# Mutating a nanobody against TnpV

The target is the TnpV protein of Enterococcus.

Target sequence: MNSQSIQLSNQKKYDQPLQDYGVIAKEYLKEKYLIQYTTLLTEGTLMEYLHELQTEAINQEMLLEEEMLQERSYPKTENPLVIEAHLKVIQSLAREQVITDLQIQIDNL

Starting nanobody, numbered sequentially along its chain: EVQLVESGGGLVQPGGSLRLSCAASGFSFSLYQMSWVRQAPGKGLEWVAVINPSGSSTDYVDSVKGRFTISRDNAKKSLYLQMNSLRAEDTAVYYCARLFLTGGSKRGLRGAVRGQGTLVTVSS

Structure prediction before any mutation:
């Protein structure tokens, strides 16, 4: 592994900004459990944990969407607008469940 | 990278005992619910037991209550399952699993990270 690759890996591990689900998890932890938030920050483990949550939330959303596509009544049409609307509903429902699951995970700390 | 390595399985007679261990690495072990799941020959995965991050709360599938005890040692990043009064129907591959974003579902297994498993055979 060359020097450039090693440096980018290290930056990704420690310096990468949180996105989407990671930000949601951070704000929930900070708002509801300030003492736990501060403890993780002081111990130097907060960002590693939040990045773990972010990654797993993305994976869970994908798995939920796949499951919901198999279980929900699919429109009996080939109209692309109806199909797109159906997919957006599934994405929205999966996202709502993942946000709820993130909150439950944090509540159980 | 996340790793879970199970050990302690083997062949045991009905009524016997085994203690399973799971070594965890690559994640913030002390901050996650952990579980044991099992897969009997020709069957799907079955949730067996769960333990919260601190180890203060546990739960079990009805068929193992009173016989199995889940525990954890956060300092050693290890999860355990003490199995007593083993029965033929406990024969399965047992997996250590990190539960995440399952919402406490009784299935608890969607996207769960788990190891390669350890075989428990209960046979006379």
């Amino acid at each position: 592994m060359n020097s450039q690759s090693i440096q980018l890996s290290n930056q990704k591990k420690y310096d990468q900004p949180l996105q989407d689900y990671g930000v949601i998890a951070k704000e929930y932890l900070k708002e509801k459990y300030l003492i736990q938030y501060t403890t993780l920050l002081t111990e130097g483990t907060l960002m590693e944990y939040l990045h773990e949550l972010q990654t797993e939330a993305i994976n869970q959303e994908m798995l939920l969407e796949e499951e919901m596509l198999q279980e929900r009544s699919y429109p009996k049409t080939e109209n692309p607008l109806v199909i797109e609307a159906h997919l957006k509903v599934i994405q929205s429902l999966a996202r709502e469940q993942v946000i709820t699951d993130l909150q439950i995970q944090i509540d159980n700390l | 990278e996340v790793q879970l390595v199970e050990s302690g399985g083997g062949l045991v007679q009905p009524g016997g005992s085994l203690r399973l261990s799971c070594a965890a690495s690559g994640f913030s072990f002390s901050l996650y619910q952990m579980s044991w799941v099992r897969q009997a020959p020709g069957k799907g995965l079955e949730w067996v037991a769960v333990i919260n991050p601190s180890g203060s709360s546990t739960d079990y599938v009805d068929s193992v209550k009173g016989r199995f005890t889940i525990s954890r040692d956060n300092a050693k990043k290890s999860l355990y399952l003490q199995m007593n009064s083993l029965r033929a129907e406990d024969t399965a591959v047992y997996y250590c699993a990190r539960l995440f974003l399952t919402g406490g579902s009784k299935r608890g297994l969607r996207g769960a990270v788990r190891g390669q498993g350890t075989l428990v055979t209960v046979s006379s």

All structures and mutation effects here come from computational prediction rather than measurement.

## Phe100→Ser

Problem: How should Phe100→Ser rank against the starting design, our first reference?

Solution: Below it in predicted binding. In the binder's CDR3 loop, Phe100 rests against target Glu56, Leu102 and Gln105. Serine trades this packing for a hydrogen bond to target Gln60. Neighboring binder Leu101 picks up contacts, but they apparently cannot replace the ring.

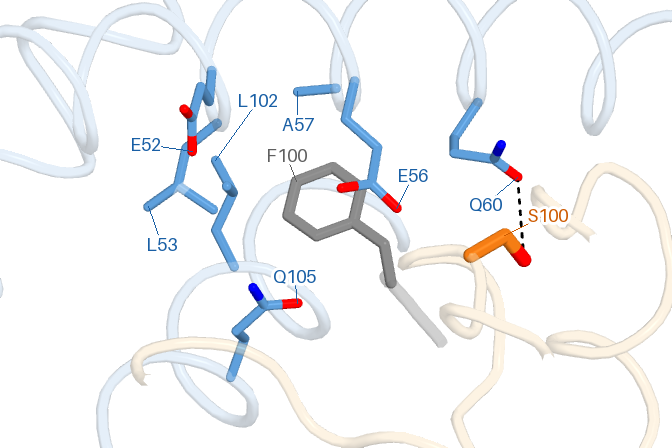
Phe100→Ser, with the old side chain gray, the new one orange, and target residues including Glu56, Gln60 and Leu102 blue. These views use one predicted model apiece and draw its polar contacts as dashes; a bond that most other predictions lack is treated as absent in the text.

## Arg98→Lys + Arg110→Glu

Problem: What is this CDR3 pair likely to do to binding?

Solution: Likely nothing, by prediction, so the reference stays. Lys98 keeps the positive charge and the salt bridge to target Glu56. Glu110 gives up arginine's contacts, including a salt bridge to target Glu67, which suggests they are dispensable here.

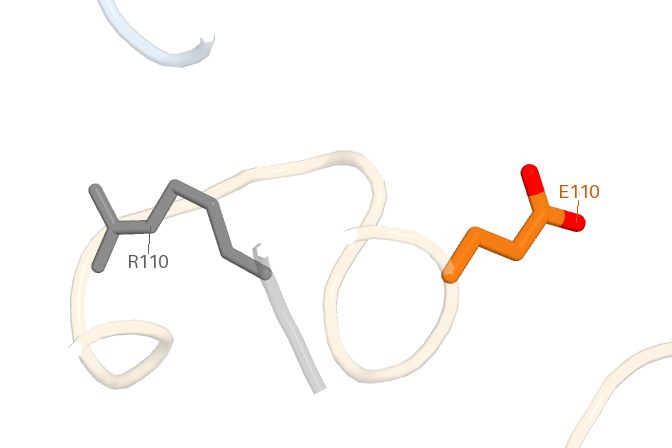
Arg110→Glu, with the old binder laid onto the new pose.

## Gln33→Thr + Ala112→Ser

Problem: Is this variant better, worse or a tie?

Solution: Better in the prediction, and it becomes the reference. Gln33 in CDR1 only grazes target Asn108, and neither Thr33 nor CDR3 position 112, before or after, holds a steady contact. Target Gln105 now hydrogen-bonds to the binder's backbone at Leu101 instead of Leu31. The benefit may be indirect, and neither mutation can be credited alone.

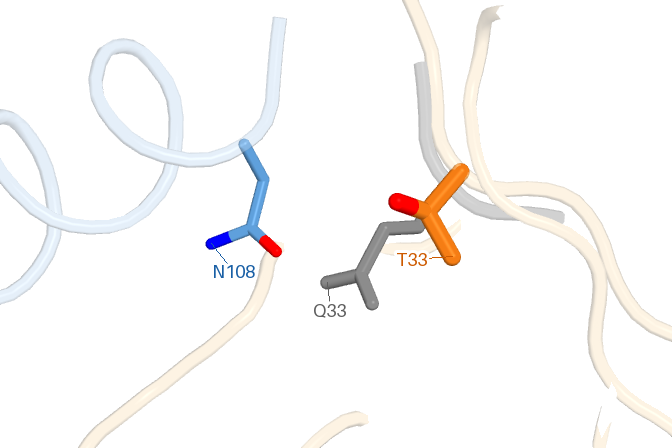
Gln33→Thr beside target Asn108.

## Phe27→Met + Tyr32→Phe

Problem: Would these CDR1 mutations give a stronger or weaker binder?

Solution: Weaker, as modelled. Either residue at binder position 27 merely brushes target Glu52. Phe32 still lies against target Tyr49 and Glu52 and adds Leu53, but lacks the hydroxyl that bonds to Glu52. That may be the cost, along with binder Leu101's lost bond to target Gln105.

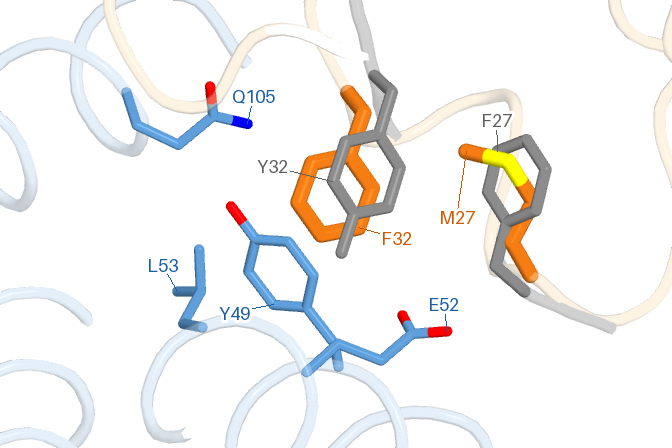
Phe27→Met + Tyr32→Phe with target Tyr49, Glu52, Leu53 and Gln105.

## Lys106→Tyr + Arg110→Thr

Problem: Is this CDR3 variant a stronger binder?

Solution: No, it is predicted to be far weaker. Binder position 106 has no stable contact either way, while Thr110 loses the salt bridge to target Glu67. The earlier Glu110 variant loses that bridge and still ties, so the contacts leave this large drop unexplained.

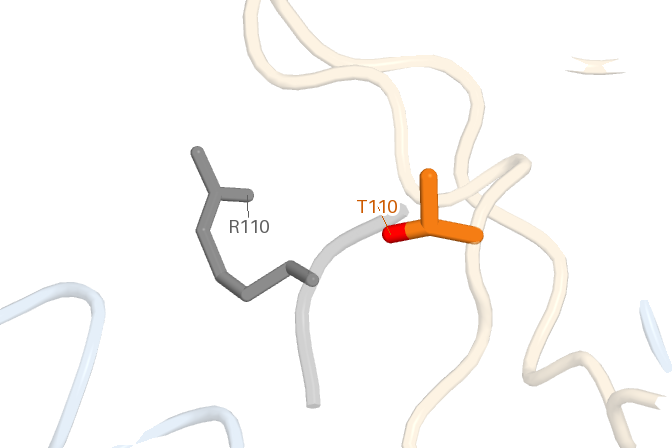
Arg110→Thr, with the old binder superimposed on the new pose.

## Ser28→Tyr + Arg110→Asn

Problem: Would these mutations make the binder better?

Solution: Probably not; it looks far worse, with no reliable predicted placement on the target. In the reference, CDR1's Ser28 hydrogen-bonds to target Glu52 through both backbone and side chain, and binder Arg110 pairs with target Glu67. Tyrosine may be too bulky for serine's site, though the two effects cannot be separated.

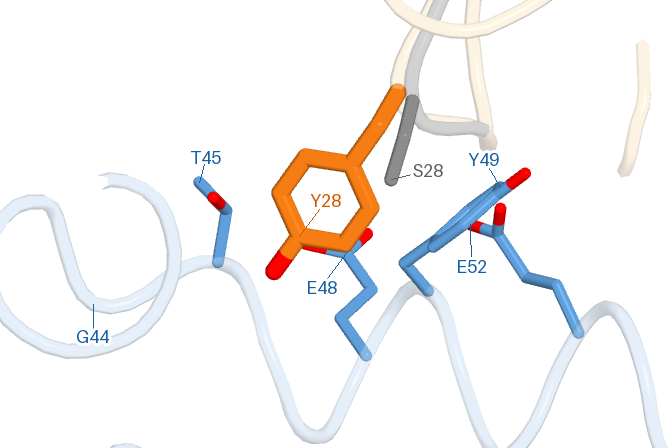
Ser28→Tyr laid onto the earlier design's pose, near target Glu48, Tyr49 and Glu52.

## Ser28→Arg + Gly111→Lys

Problem: Where should this variant rank against the reference?

Solution: Far below, and its computed pose is uncertain. The mutations remove the serine hydroxyl that bonds to target Glu52 and a CDR3 glycine that skims target Glu56, Gln60 and Leu63. Positive charges might seem suited to these glutamates, but one or both long side chains may fit poorly.

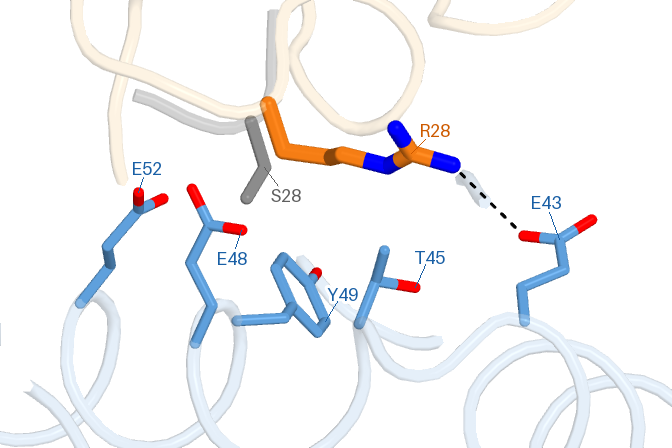
Ser28→Arg with target Glu43, Glu48, Tyr49 and Glu52.

## Thr102→Val + Gly104→His

Problem: How is this CDR3 pair expected to affect binding?

Solution: It is expected to diminish it greatly. Binder Thr102 sits against target Asp101, whereas nonpolar valine only grazes target Ile104 and Asn108. Binder position 104 has no steady contact in either form, but binder Leu101 loses its packing on target Ile104 and its bond to Gln105, suggesting a rearranged loop.

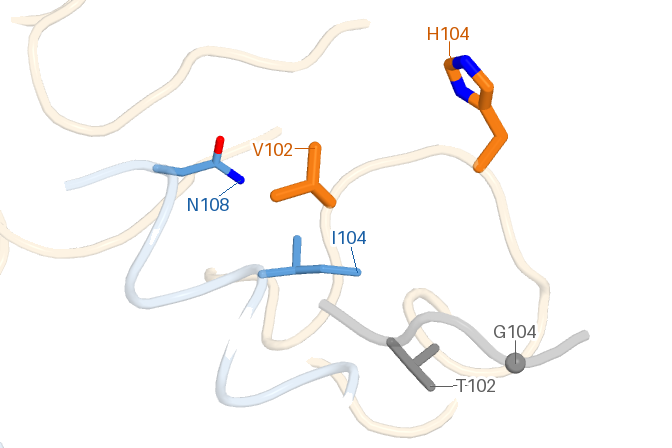
Thr102→Val + Gly104→His near target Ile104 and Asn108, with the old binder laid onto the new pose.

## Phe100→Asn + Leu101→Asn

Problem: Which tag fits this variant: better, worse or tie?

Solution: Worse by a wide margin, with no dependable pose predicted. In the reference, Phe100 contacts target Glu56, Gln60, Asp101, Leu102 and Gln105, while Leu101 covers target Ile104, Gln105 and Asn108. Two small polar amides probably cannot bury this helical surface as the hydrophobic pair does.

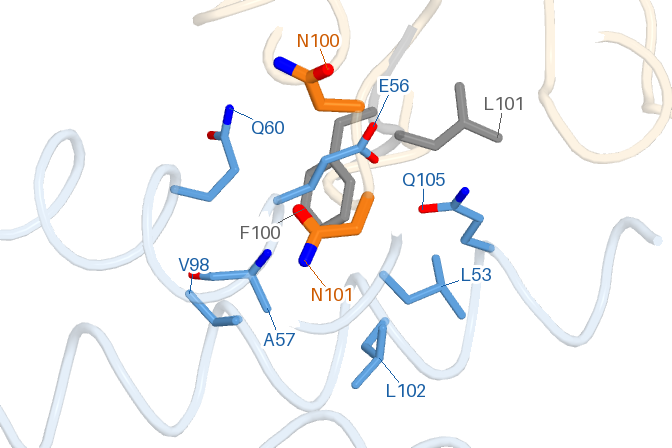
Phe100→Asn + Leu101→Asn with target Glu56, Gln60, Leu102 and Gln105.

## Gly104→Ser

Problem: Would you call the Gly104→Ser variant stronger or weaker?

Solution: Weaker, by prediction. Neither residue at this CDR3 position steadily touches the target, and binder Arg110 even gains a salt bridge to target Glu66. Contacts do not explain the decline; the loop may need glycine's backbone freedom.

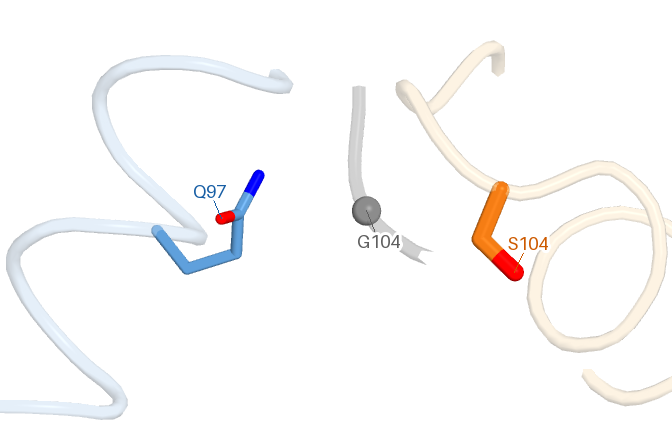
Gly104→Ser near target Gln97.

## Phe27→Arg + Thr102→Tyr

Problem: Does this variant bind more strongly?

Solution: No, its computed binding is much weaker. Binder Arg27 gains contacts with target Gly44 and Thr45 and a salt bridge to Glu48. However, binder Ser28 loses its backbone bond to target Glu52, and binder Tyr32 no longer packs there. Tyr102 meets target Ile104 instead of Asp101. The new contacts seem to displace more valuable ones.

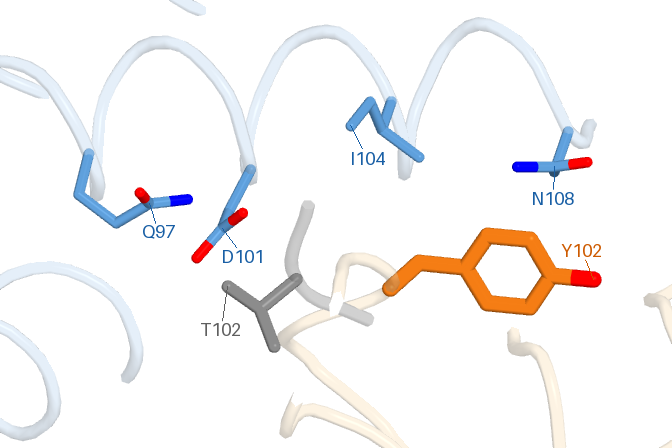
Thr102→Tyr with target Gln97, Asp101, Ile104 and Asn108.

## Phe100→Asn + Leu101→Tyr

Problem: Would this pair improve the binder?

Solution: Probably not; it looks much worse, and the predicted complex is unreliable. Both hydrophobic side chains around target Gln105 are replaced again. A ring at binder position 101 apparently cannot make up for losing the one at 100.

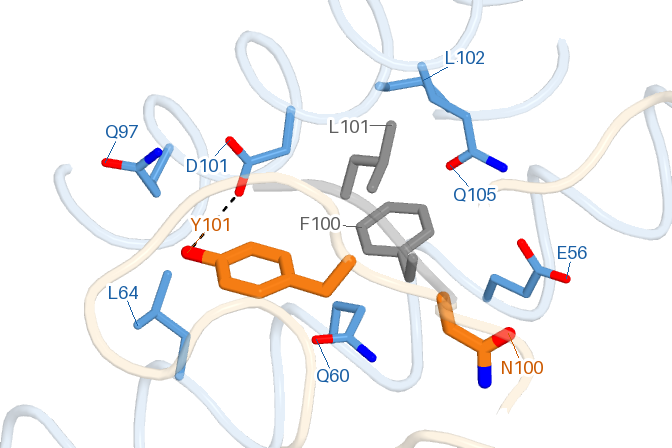
Phe100→Asn + Leu101→Tyr with target Glu56, Gln60, Asp101 and Gln105.

## Leu31→Val

Problem: How should Leu31→Val rank against the reference?

Solution: Far below it, without a convincing modelled pose. Leu31 in CDR1 nestles against a hydrophobic patch of target Leu40, Tyr49 and Leu109. Valine is also hydrophobic, but it is shorter and branches nearer the backbone, so it probably cannot fill the site.

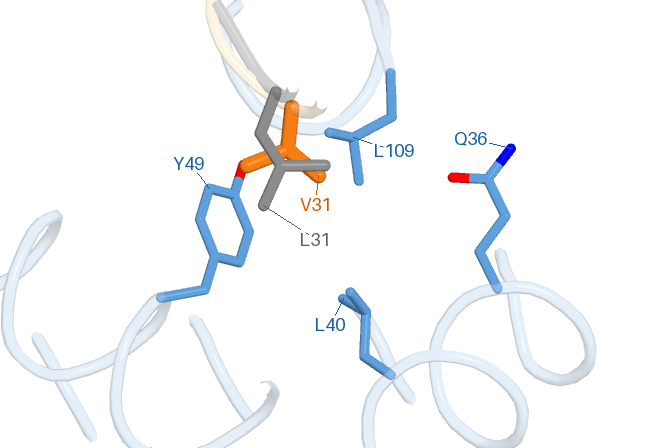
Leu31→Val with target Gln36, Leu40, Tyr49 and Leu109.

## Gly111→Ile

Problem: What is Gly111→Ile likely to do to binding?

Solution: It is predicted to enhance it, and this variant becomes the reference. Isoleucine itself only brushes target Gln60, but its neighbors gain hydrogen bonds: Arg110 to target Gln60 and Ser112 to target Glu56. Although binder Phe100 loses touch with target Leu102, a stiffer backbone may position this stretch of CDR3 better.

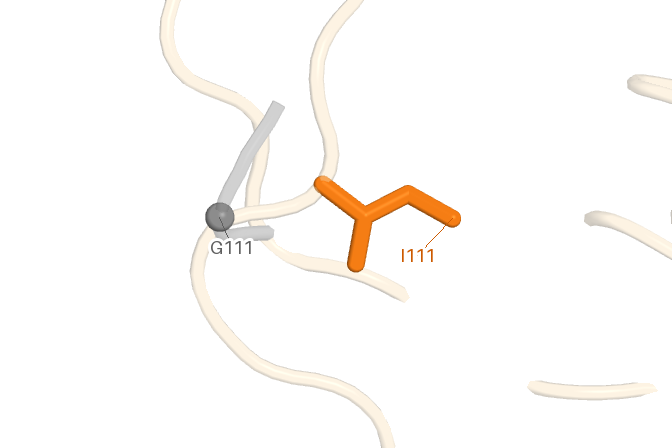
Gly111→Ile, with the old binder overlaid on the new pose.

## Ser28→Asn + Leu31→Met

Problem: Is this CDR1 pair better, worse or tied?

Solution: Far worse in the prediction. Asn28 keeps the backbone bond to target Glu52 but loses the side-chain bond. Met31 touches the same patch as leucine, perhaps less snugly. Binder Tyr32, Thr102 and Ser112 also lose contacts, so the disturbance seems to spread across the interface.

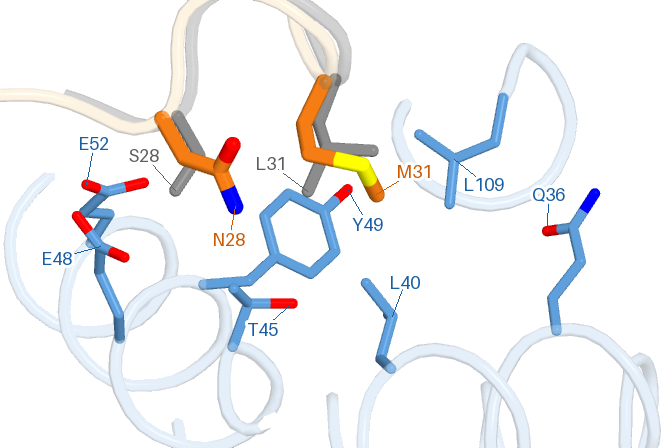
Ser28→Asn + Leu31→Met with target Leu40, Tyr49, Glu52 and Leu109.

## Ser28→Thr + Phe100→Trp

Problem: With these mutations, is the binder stronger or weaker?

Solution: Stronger, as modelled, and both are kept. Thr28 retains both bonds to target Glu52 and, with its extra methyl group, packs against target Glu48, Tyr49 and Glu52. Trp100 keeps phenylalanine's contacts, adds target Ala57 and Leu102, and hydrogen-bonds to target Asp101, presumably through its ring NH. Either mutation or both may supply the gain.

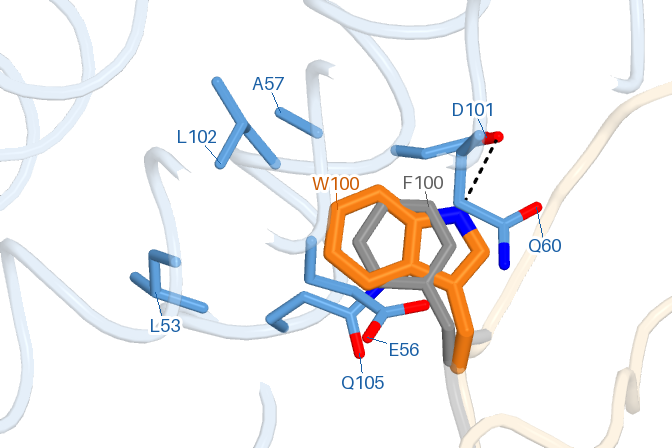
Phe100→Trp with target Glu56, Ala57, Gln60, Asp101, Leu102 and Gln105.

## The resulting design

The best design overall carries Ser28→Thr + Gln33→Thr + Phe100→Trp + Gly111→Ile + Ala112→Ser. It has a confidently modelled interface and is predicted to bind far better than the start.

Final sequence: EVQLVESGGGLVQPGGSLRLSCAASGFTFSLYTMSWVRQAPGKGLEWVAVINPSGSSTDYVDSVKGRFTISRDNAKKSLYLQMNSLRAEDTAVYYCARLWLTGGSKRGLRISVRGQGTLVTVSS

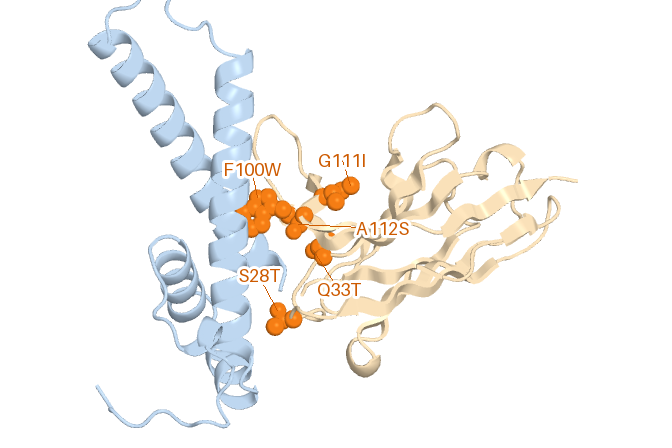
The final complex, with the target pale blue, the binder pale orange and the mutated side chains as orange spheres.

## What TnpV wants from a binder

In CDR1, the predictions favor a small hydroxyl-bearing residue at 28 and tyrosine at 32, both bonding to target Glu52. Leucine at 31 suits the patch of target Leu40, Tyr49 and Leu109.

In CDR3, they favor a large aromatic at 100, leucine at 101 against target Ile104 and Asn108, threonine at 102 beside target Asp101, and glycine at 104. A positive residue at 98 pairs with target Glu56. Binder Ile111 seems to help indirectly, as does the pair of Thr33 and Ser112.

The predictions argue against small polar residues at binder position 100 and valine at 31. From paired mutations only, they also disfavor bulky residues at 28 and removing the hydroxyl at 32. An extra salt bridge to this acidic surface is no guarantee of better predicted binding.